The target was a plasmid stabilization protein from Pseudomonadota, or possibly one domain of it.

Target sequence: MSYRLRPQAEADIEAIALYIAEDNPSAAKRWYDDIHHRCQRIEEMPGIGIARPEVRPELRSFAVGNYLILHRQIDEGTEIVRVVHDARQWEDLL

Starting nanobody, numbered sequentially along the chain: QVQLQESGGGLVQAGDSLRLSCAASGRIPSIKGMGWFRQAPGKEREFVAGILLSVGLTHYADFVKGRFTISRDNVKNTVYLQMNSLKPEDTAVYYCAASEGFLQIDIESRYDYWGQGTQVTVSS

The two are predicted to dock like this:
Amino acid sequence: MSYRLRPQAEADIEAIALYIAEDNPSAAKRWYDDIHHRCQRIEEMPGIGIARPEVRPELRSFAVGNYLILHRQIDEGTEIVRVVHDARQWEDLL
Amino acid sequence: QVQLQESGGGLVQAGDSLRLSCAASGRIPSIKGMGWFRQAPGKEREFVAGILLSVGLTHYADFVKGRFTISRDNVKNTVYLQMNSLKPEDTAVYYCAASEGFLQIDIESRYDYWGQGTQVTVSS
Repeated sequence: MSYRLRPQAEADIEAIALYIAEDNPSAAKRWYDDIHHRCQRIEEMPGIGIARPEVRPELRSFAVGNYLILHRQIDEGTEIVRVVHDARQWEDLL
Repeated sequence: QVQLQESGGGLVQAGDSLRLSCAASGRIPSIKGMGWFRQAPGKEREFVAGILLSVGLTHYADFVKGRFTISRDNVKNTVYLQMNSLKPEDTAVYYCAASEGFLQIDIESRYDYWGQGTQVTVSS
């Protein structure tokens, strides 16, 4: 079973991967692979993220390095909502 | 629309190398990834290798074990699959595919455009 991504989450991941790759292509590869694996892990075990009910009902976050995977459960399984830097005011992006 | 044209298939001996090419034409800016799938007789089509066009990041199926290398030429809008140390079990029709998505490039349903396939046959 695979996780689903909002279009903006895919755009987030591409932008971050490009940003990292400008200075370190090997790090971009590792980060991209980590994001994919964590999204699969969340799909398998939706409760491993940190609940963020103060932002949105059903929203959870899971850290990968300096980035957060924002996700929720929908009828079809796990939906990846955004991928954001942990230092940003990411609540404004939702 | 994006059109994909594979080339480079053929009959080879076990241990040989073969290079497949896939040229893309049409609405190129819409695609984010390209990949190769294969289908042996009586089997499901399976992912072989994929590449993200903007960043050059690659992903390989476990059975590849370093024998195959995917690469791109963004000027020619072409991806290649270099297949080394070929085995009889690599015999299949190899399909080029393109995706408008940036993630899950190992998943067949994420691919929007498909080539006609090229036969690779590896004899003992």

All structures and outcomes described here were predicted by computation, not measured.

The first trial made Q104L in CDR3, where the binder's Gln104 had packed against target Tyr3 and Leu5 and hydrogen-bonded to the Tyr3 backbone. The variant ranked worse than the starting design. Leucine reached further, to target Ile13, Ile35, His36 and Cys39, but its side chain could not make the hydrogen bond, and binder Ser54 lost its bond to target Glu14. These losses may have outweighed the added packing.

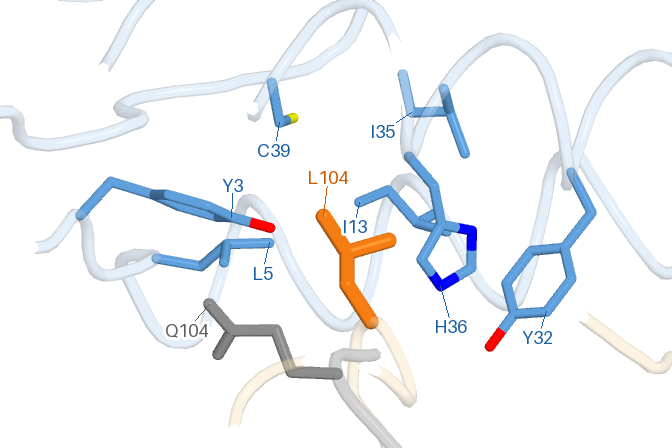
Q104L near target Tyr3, Leu5 and His36, with the old side chain gray, the new one orange and target residues blue. Throughout, dashed lines are the polar contacts of just the one model drawn; some don't hold up in repeat predictions, and the text doesn't count them.

Trial 2 combined L57K+F102D. In CDR2, Leu57 had rested on target Lys29 and Tyr32, while Phe102 in CDR3 had covered Ile13, Glu14, Ala17 and Tyr32. The pair ranked far worse, and no reliable pose emerged. Charges on a largely nonpolar surface were a likely cause, particularly with each placed near a like charge.

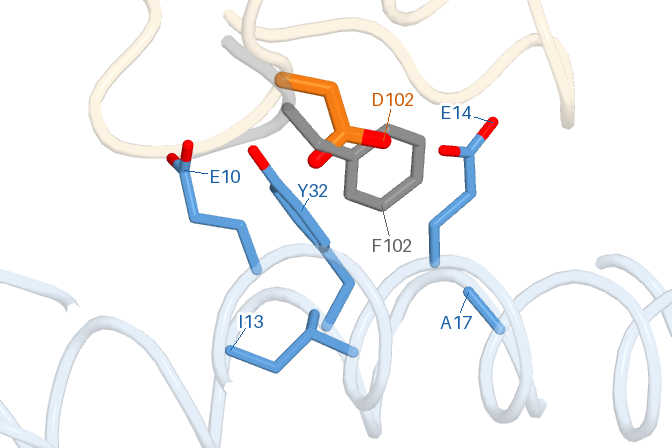
F102D overlaid on the earlier pose, with target Ile13, Glu14, Ala17 and Tyr32.

Trial 3 tested K32R+Q104L, again replacing the glutamine beside target Tyr3 and also the CDR1 lysine that had formed a salt bridge with target Glu14. This design ranked better and became the best design so far. Binder Arg32 kept the salt bridge and added packing against Glu14, while Leu104 lay on target Tyr3 and His36. Since Q104L alone had been unfavorable, the gain probably depended on arginine, whose broad guanidinium group pairs well with a carboxylate.

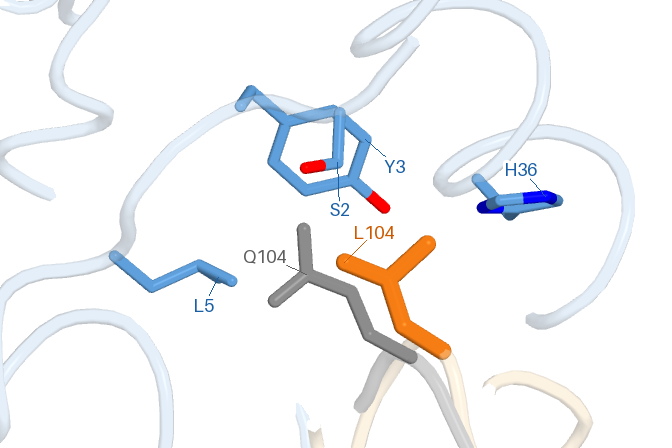
Q104L with target Ser2, Tyr3, Leu5 and His36.

In trial 4, L103Y+L104W enlarged two CDR3 residues. Leu103 had contacted target Tyr3, Leu5, Ile13 and Tyr32, with a backbone hydrogen bond to Glu10, and Leu104 had touched Tyr3 and His36. The result ranked far worse. The complex could not be placed with confidence, perhaps because two aromatic rings exceeded the available space.

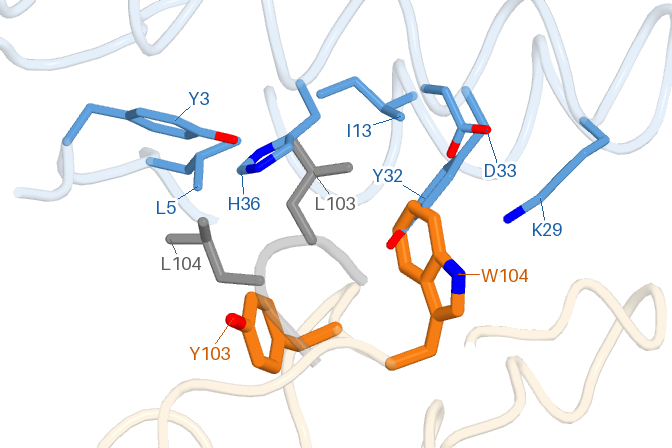
L103Y+L104W overlaid on the earlier pose, with target Tyr3, Leu5, Tyr32 and His36.

Trial 5 introduced G101A at a CDR3 glycine that had only grazed target Glu10. It ranked far worse than the best design so far. Alanine made no more contact, and packing was lost between binder Arg32 and target Glu14, binder Ser54 and target Leu18, and binder His59 and target Tyr32. The loop may have needed a backbone shape that glycine adopts most easily.

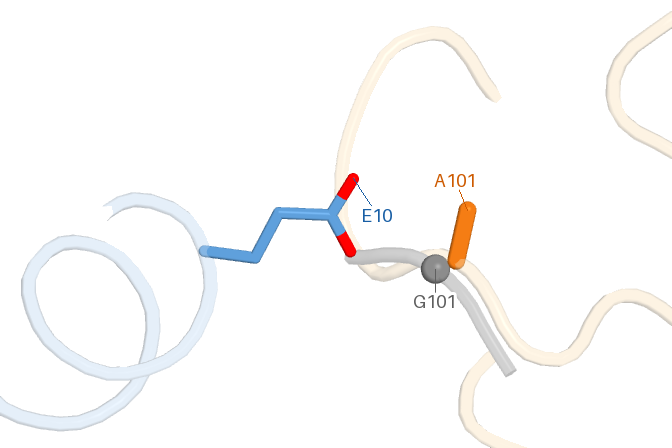
G101A beside target Glu10.

Trial 6 used L104A to shorten the side chain lying on target Tyr3 and His36. The design ranked better, and the mutation was carried forward. The Ala104 backbone hydrogen-bonded to target Tyr32, and binder Leu103 now reached His36, although binder Val55 lost contact with target Ala17. In this background, the smaller residue may have let the loop settle closer.

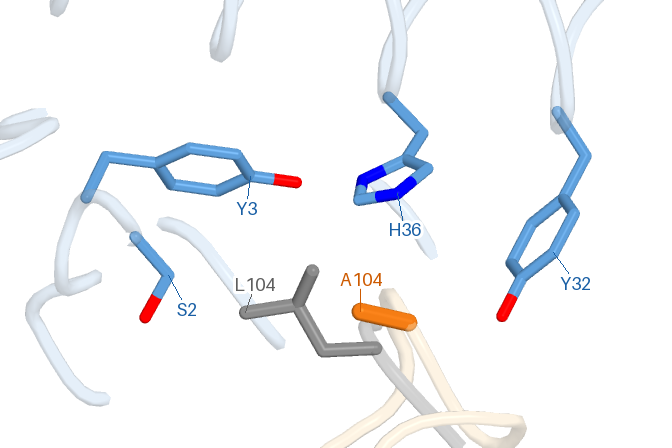
L104A with target Ser2, Tyr3, Tyr32 and His36.

Trial 7 paired L52V+T58D in CDR2, where Leu52 had packed against target Tyr32 and the Thr58 backbone had hydrogen-bonded to target Lys29. Together they ranked far worse. Both contacts survived, and binder Arg32 gained a salt bridge to target Glu10, but it lost its packing on Glu14, and binder Leu103 lost its backbone bond to Glu10. The cost seemed to arise from small shifts elsewhere and could not be assigned to either mutation.

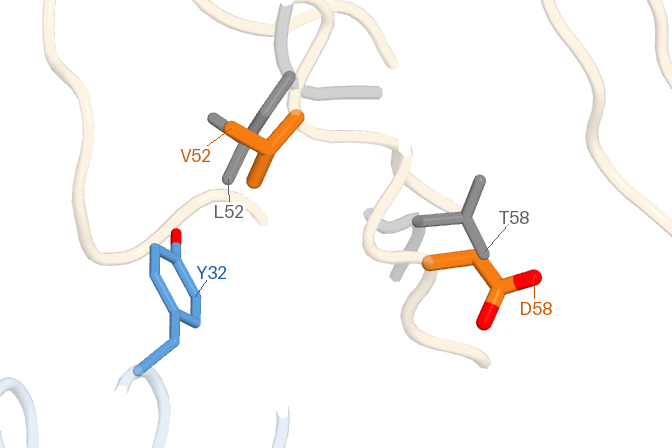
L52V+T58D with target Tyr32.

In trial 8, G101T+A104S replaced the glycine at the edge of target Glu10 and the alanine whose backbone had bonded to target Tyr32. This variant ranked far worse. Ser104 formed hydrogen bonds to target Tyr3 and His36, but Thr101 added nothing. Binder Arg32 and Ser54 lost the same packing as with G101A, which suggested that replacing the glycine was again at least part of the problem.

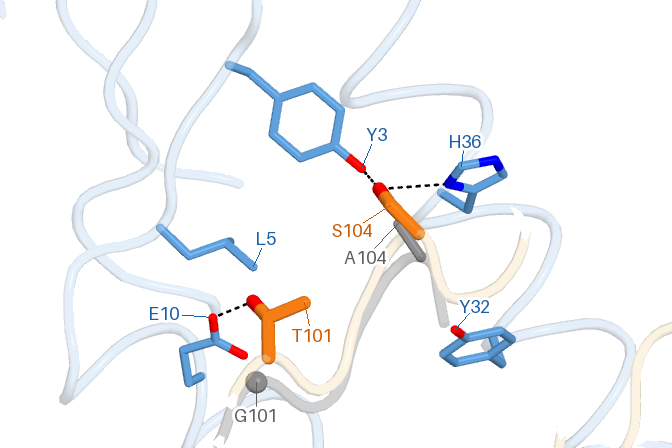
G101T+A104S with target Tyr3, Glu10, Tyr32 and His36.

Trial 9 made L57F at the CDR2 leucine that by then lay across target Ala28, Lys29 and Tyr32. Phenylalanine ranked better and was retained. It touched the same residues, probably covering them more fully with its flat ring. Binder Val55 regained target Ala17 and binder Arg110 reached target Met1, while the backbone bonds from binder Thr58 and Ala104 disappeared.

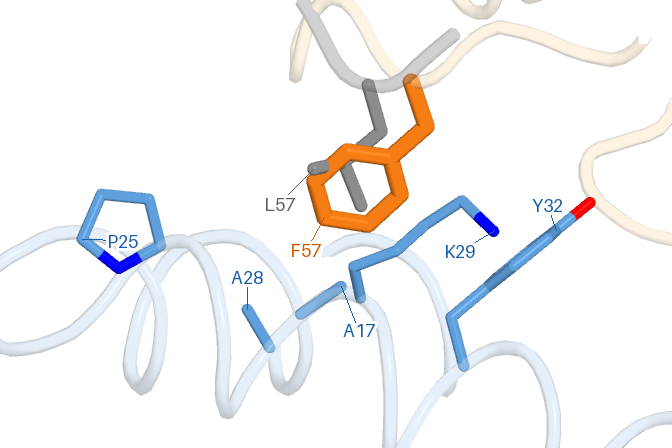
L57F with target Ala28, Lys29 and Tyr32.

Trial 10, F57Y+F102Y, added a hydroxyl to each of two rings. Phe57 had covered target Ala28, Lys29 and Tyr32, and Phe102 had packed on Ile13, Glu14, Ala17 and Tyr32 while its backbone bonded to Glu10 and Tyr32. The combination ranked far worse and gave no dependable pose. One or both sites may have lacked room or a partner for the hydroxyl.

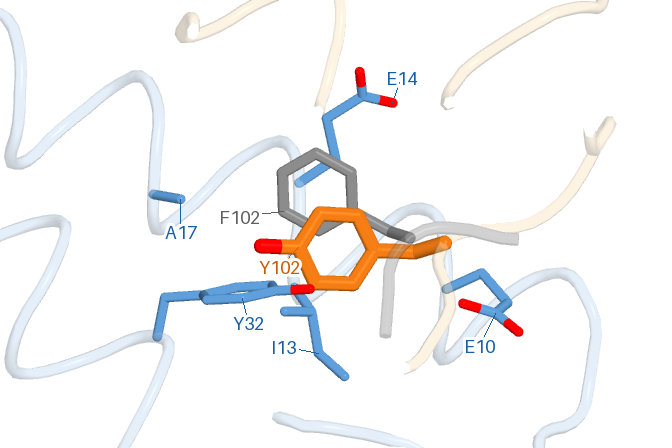
F102Y overlaid on the earlier pose, with target Glu10, Ile13, Ala17 and Tyr32.

Trial 11 applied L103M+A104L. Leu103 had sat against target Leu5, Ile13, Tyr32, Ile35 and His36, whereas Ala104 was by now only brushing the target. The pair ranked better and became the best design so far. Met103 kept these contacts except Ile35 and made a backbone hydrogen bond to target Glu10, and Leu104 packed on target Ser2 and Tyr3. Flexible methionine may have accommodated a neighboring leucine more easily than Leu103 had, although the two contributions were not separated.

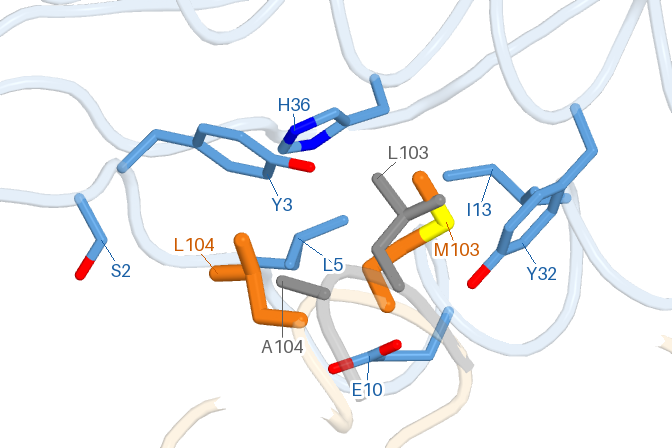
L103M+A104L with target Ser2, Tyr3, Leu5, Ile13 and Tyr32.

Trial 12 tested L52V alone, at the leucine packed against target Tyr32. It ranked worse. Valine hardly reached the ring, and binder Arg32, Ser54 and Val55 lost packing on target Glu14, Leu18 and Ala17, respectively. Both here and in trial 7, the shorter side chain may have supported the surrounding loops less well.

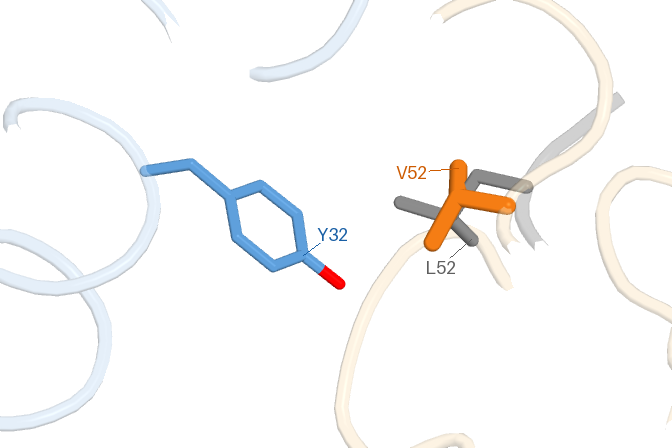
L52V beside target Tyr32.

In trial 13, R32I+M103L exchanged the arginine paired with target Glu14 and the methionine lying among target Leu5, Ile13, Tyr32 and His36. The design ranked far worse, with its placement left uncertain. Leucine at 103 had been compatible with earlier poses, so loss of the salt bridge was the likelier cause.

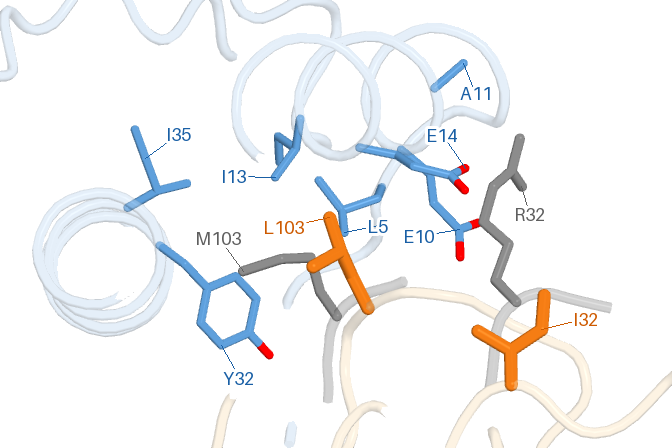
R32I+M103L with target Leu5, Ile13, Glu14 and Tyr32.

Trial 14 made F57Y+F102R, altering the ring on target Ala28, Lys29 and Tyr32 and the ring on Ile13, Glu14, Ala17 and Tyr32. These mutations ranked far worse. No credible pose was obtained, despite the acidic target residues near position 102. Arginine was probably a poor substitute for nonpolar packing, though Tyr57 may also have contributed.

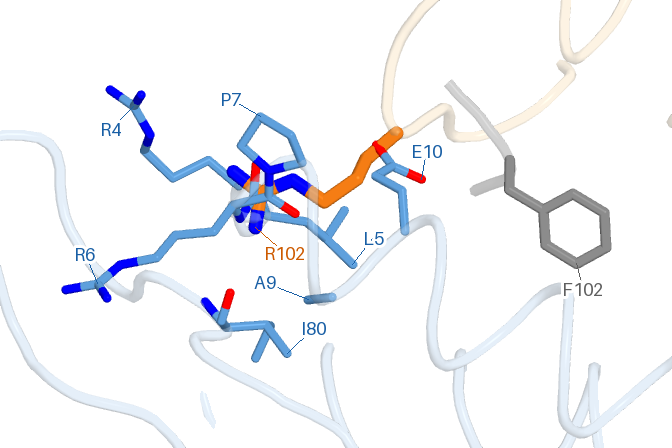
F102R overlaid on the earlier pose, with target Arg4, Leu5, Arg6 and Glu10.

Trial 15 combined G101K+F102Y, replacing the glycine near target Glu10 and the adjacent phenylalanine on Ile13, Glu14, Ala17 and Tyr32. The outcome again ranked far worse. The binder shifted, putting Tyr102 against target Tyr3, Leu5, Glu10 and His36, while Lys101 found no lasting partner. Binder Arg32 traded its salt bridge with target Glu14 for one with Glu10. The altered loop apparently no longer suited its original site.

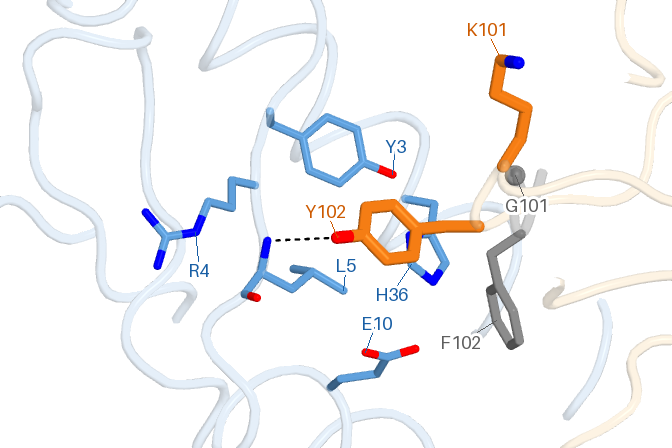
G101K+F102Y with target Tyr3, Leu5, Glu10 and His36, the old binder overlaid on the new pose.

Trial 16 introduced M103T where methionine had packed on target Leu5, Ile13, Tyr32 and His36 and bonded through its backbone to Glu10. Threonine ranked far worse. It made only a backbone hydrogen bond to target Tyr32, and binder Arg32, Ser54 and His59 also lost packing. The side chain was probably too short and polar to fill this hydrophobic site.

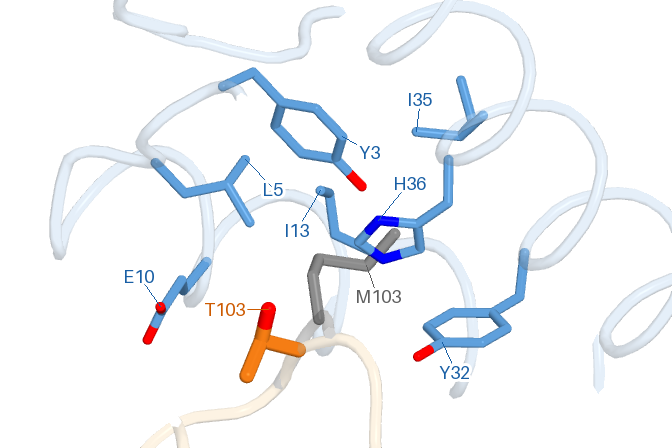
M103T with target Leu5, Glu10, Ile13, Tyr32 and His36.

The best design overall came from trial 11 and carried K32R+L57F+L103M+Q104L. It ranked far better than the start, and its interface was predicted with confidence.

Final sequence: QVQLQESGGGLVQAGDSLRLSCAASGRIPSIRGMGWFRQAPGKEREFVAGILLSVGFTHYADFVKGRFTISRDNVKNTVYLQMNSLKPEDTAVYYCAASEGFMLIDIESRYDYWGQGTQVTVSS

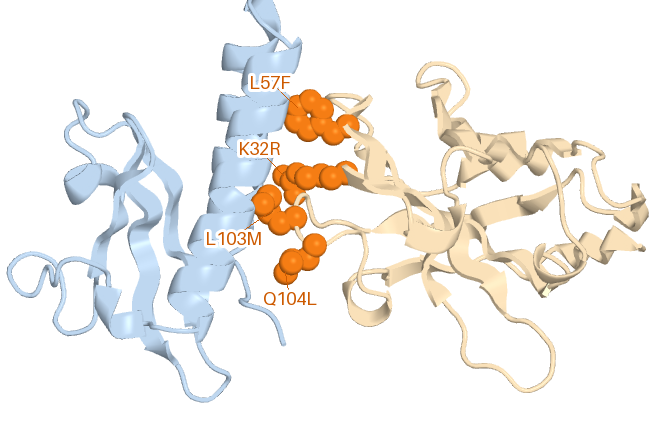
The final complex, with the target pale blue, the binder pale orange and side chains that differ from the start as orange spheres.

Taken together, the predictions favored nonpolar packing around target Tyr32 and Ile13, supported by salt bridges from binder Arg32 to target Glu14 and binder Arg110 to target Glu10. In CDR3 they favored glycine at 101, phenylalanine at 102 and a long hydrophobic residue at 103, methionine or leucine, to reach target Leu5 and Ile13. Position 104 took alanine or leucine, depending on its surroundings. In CDR2 they favored leucine at 52 and phenylalanine at 57, both against target Tyr32, with Ser54 and Val55 retained along target Glu14, Ala17 and Leu18. They disfavored replacing Gly101 or shortening residues 52 and 103. Designs with polar or charged residues at 57 or 102, large aromatics at 103 and 104, or no positive charge at binder position 32 also ranked worse, although those changes were tested only in pairs.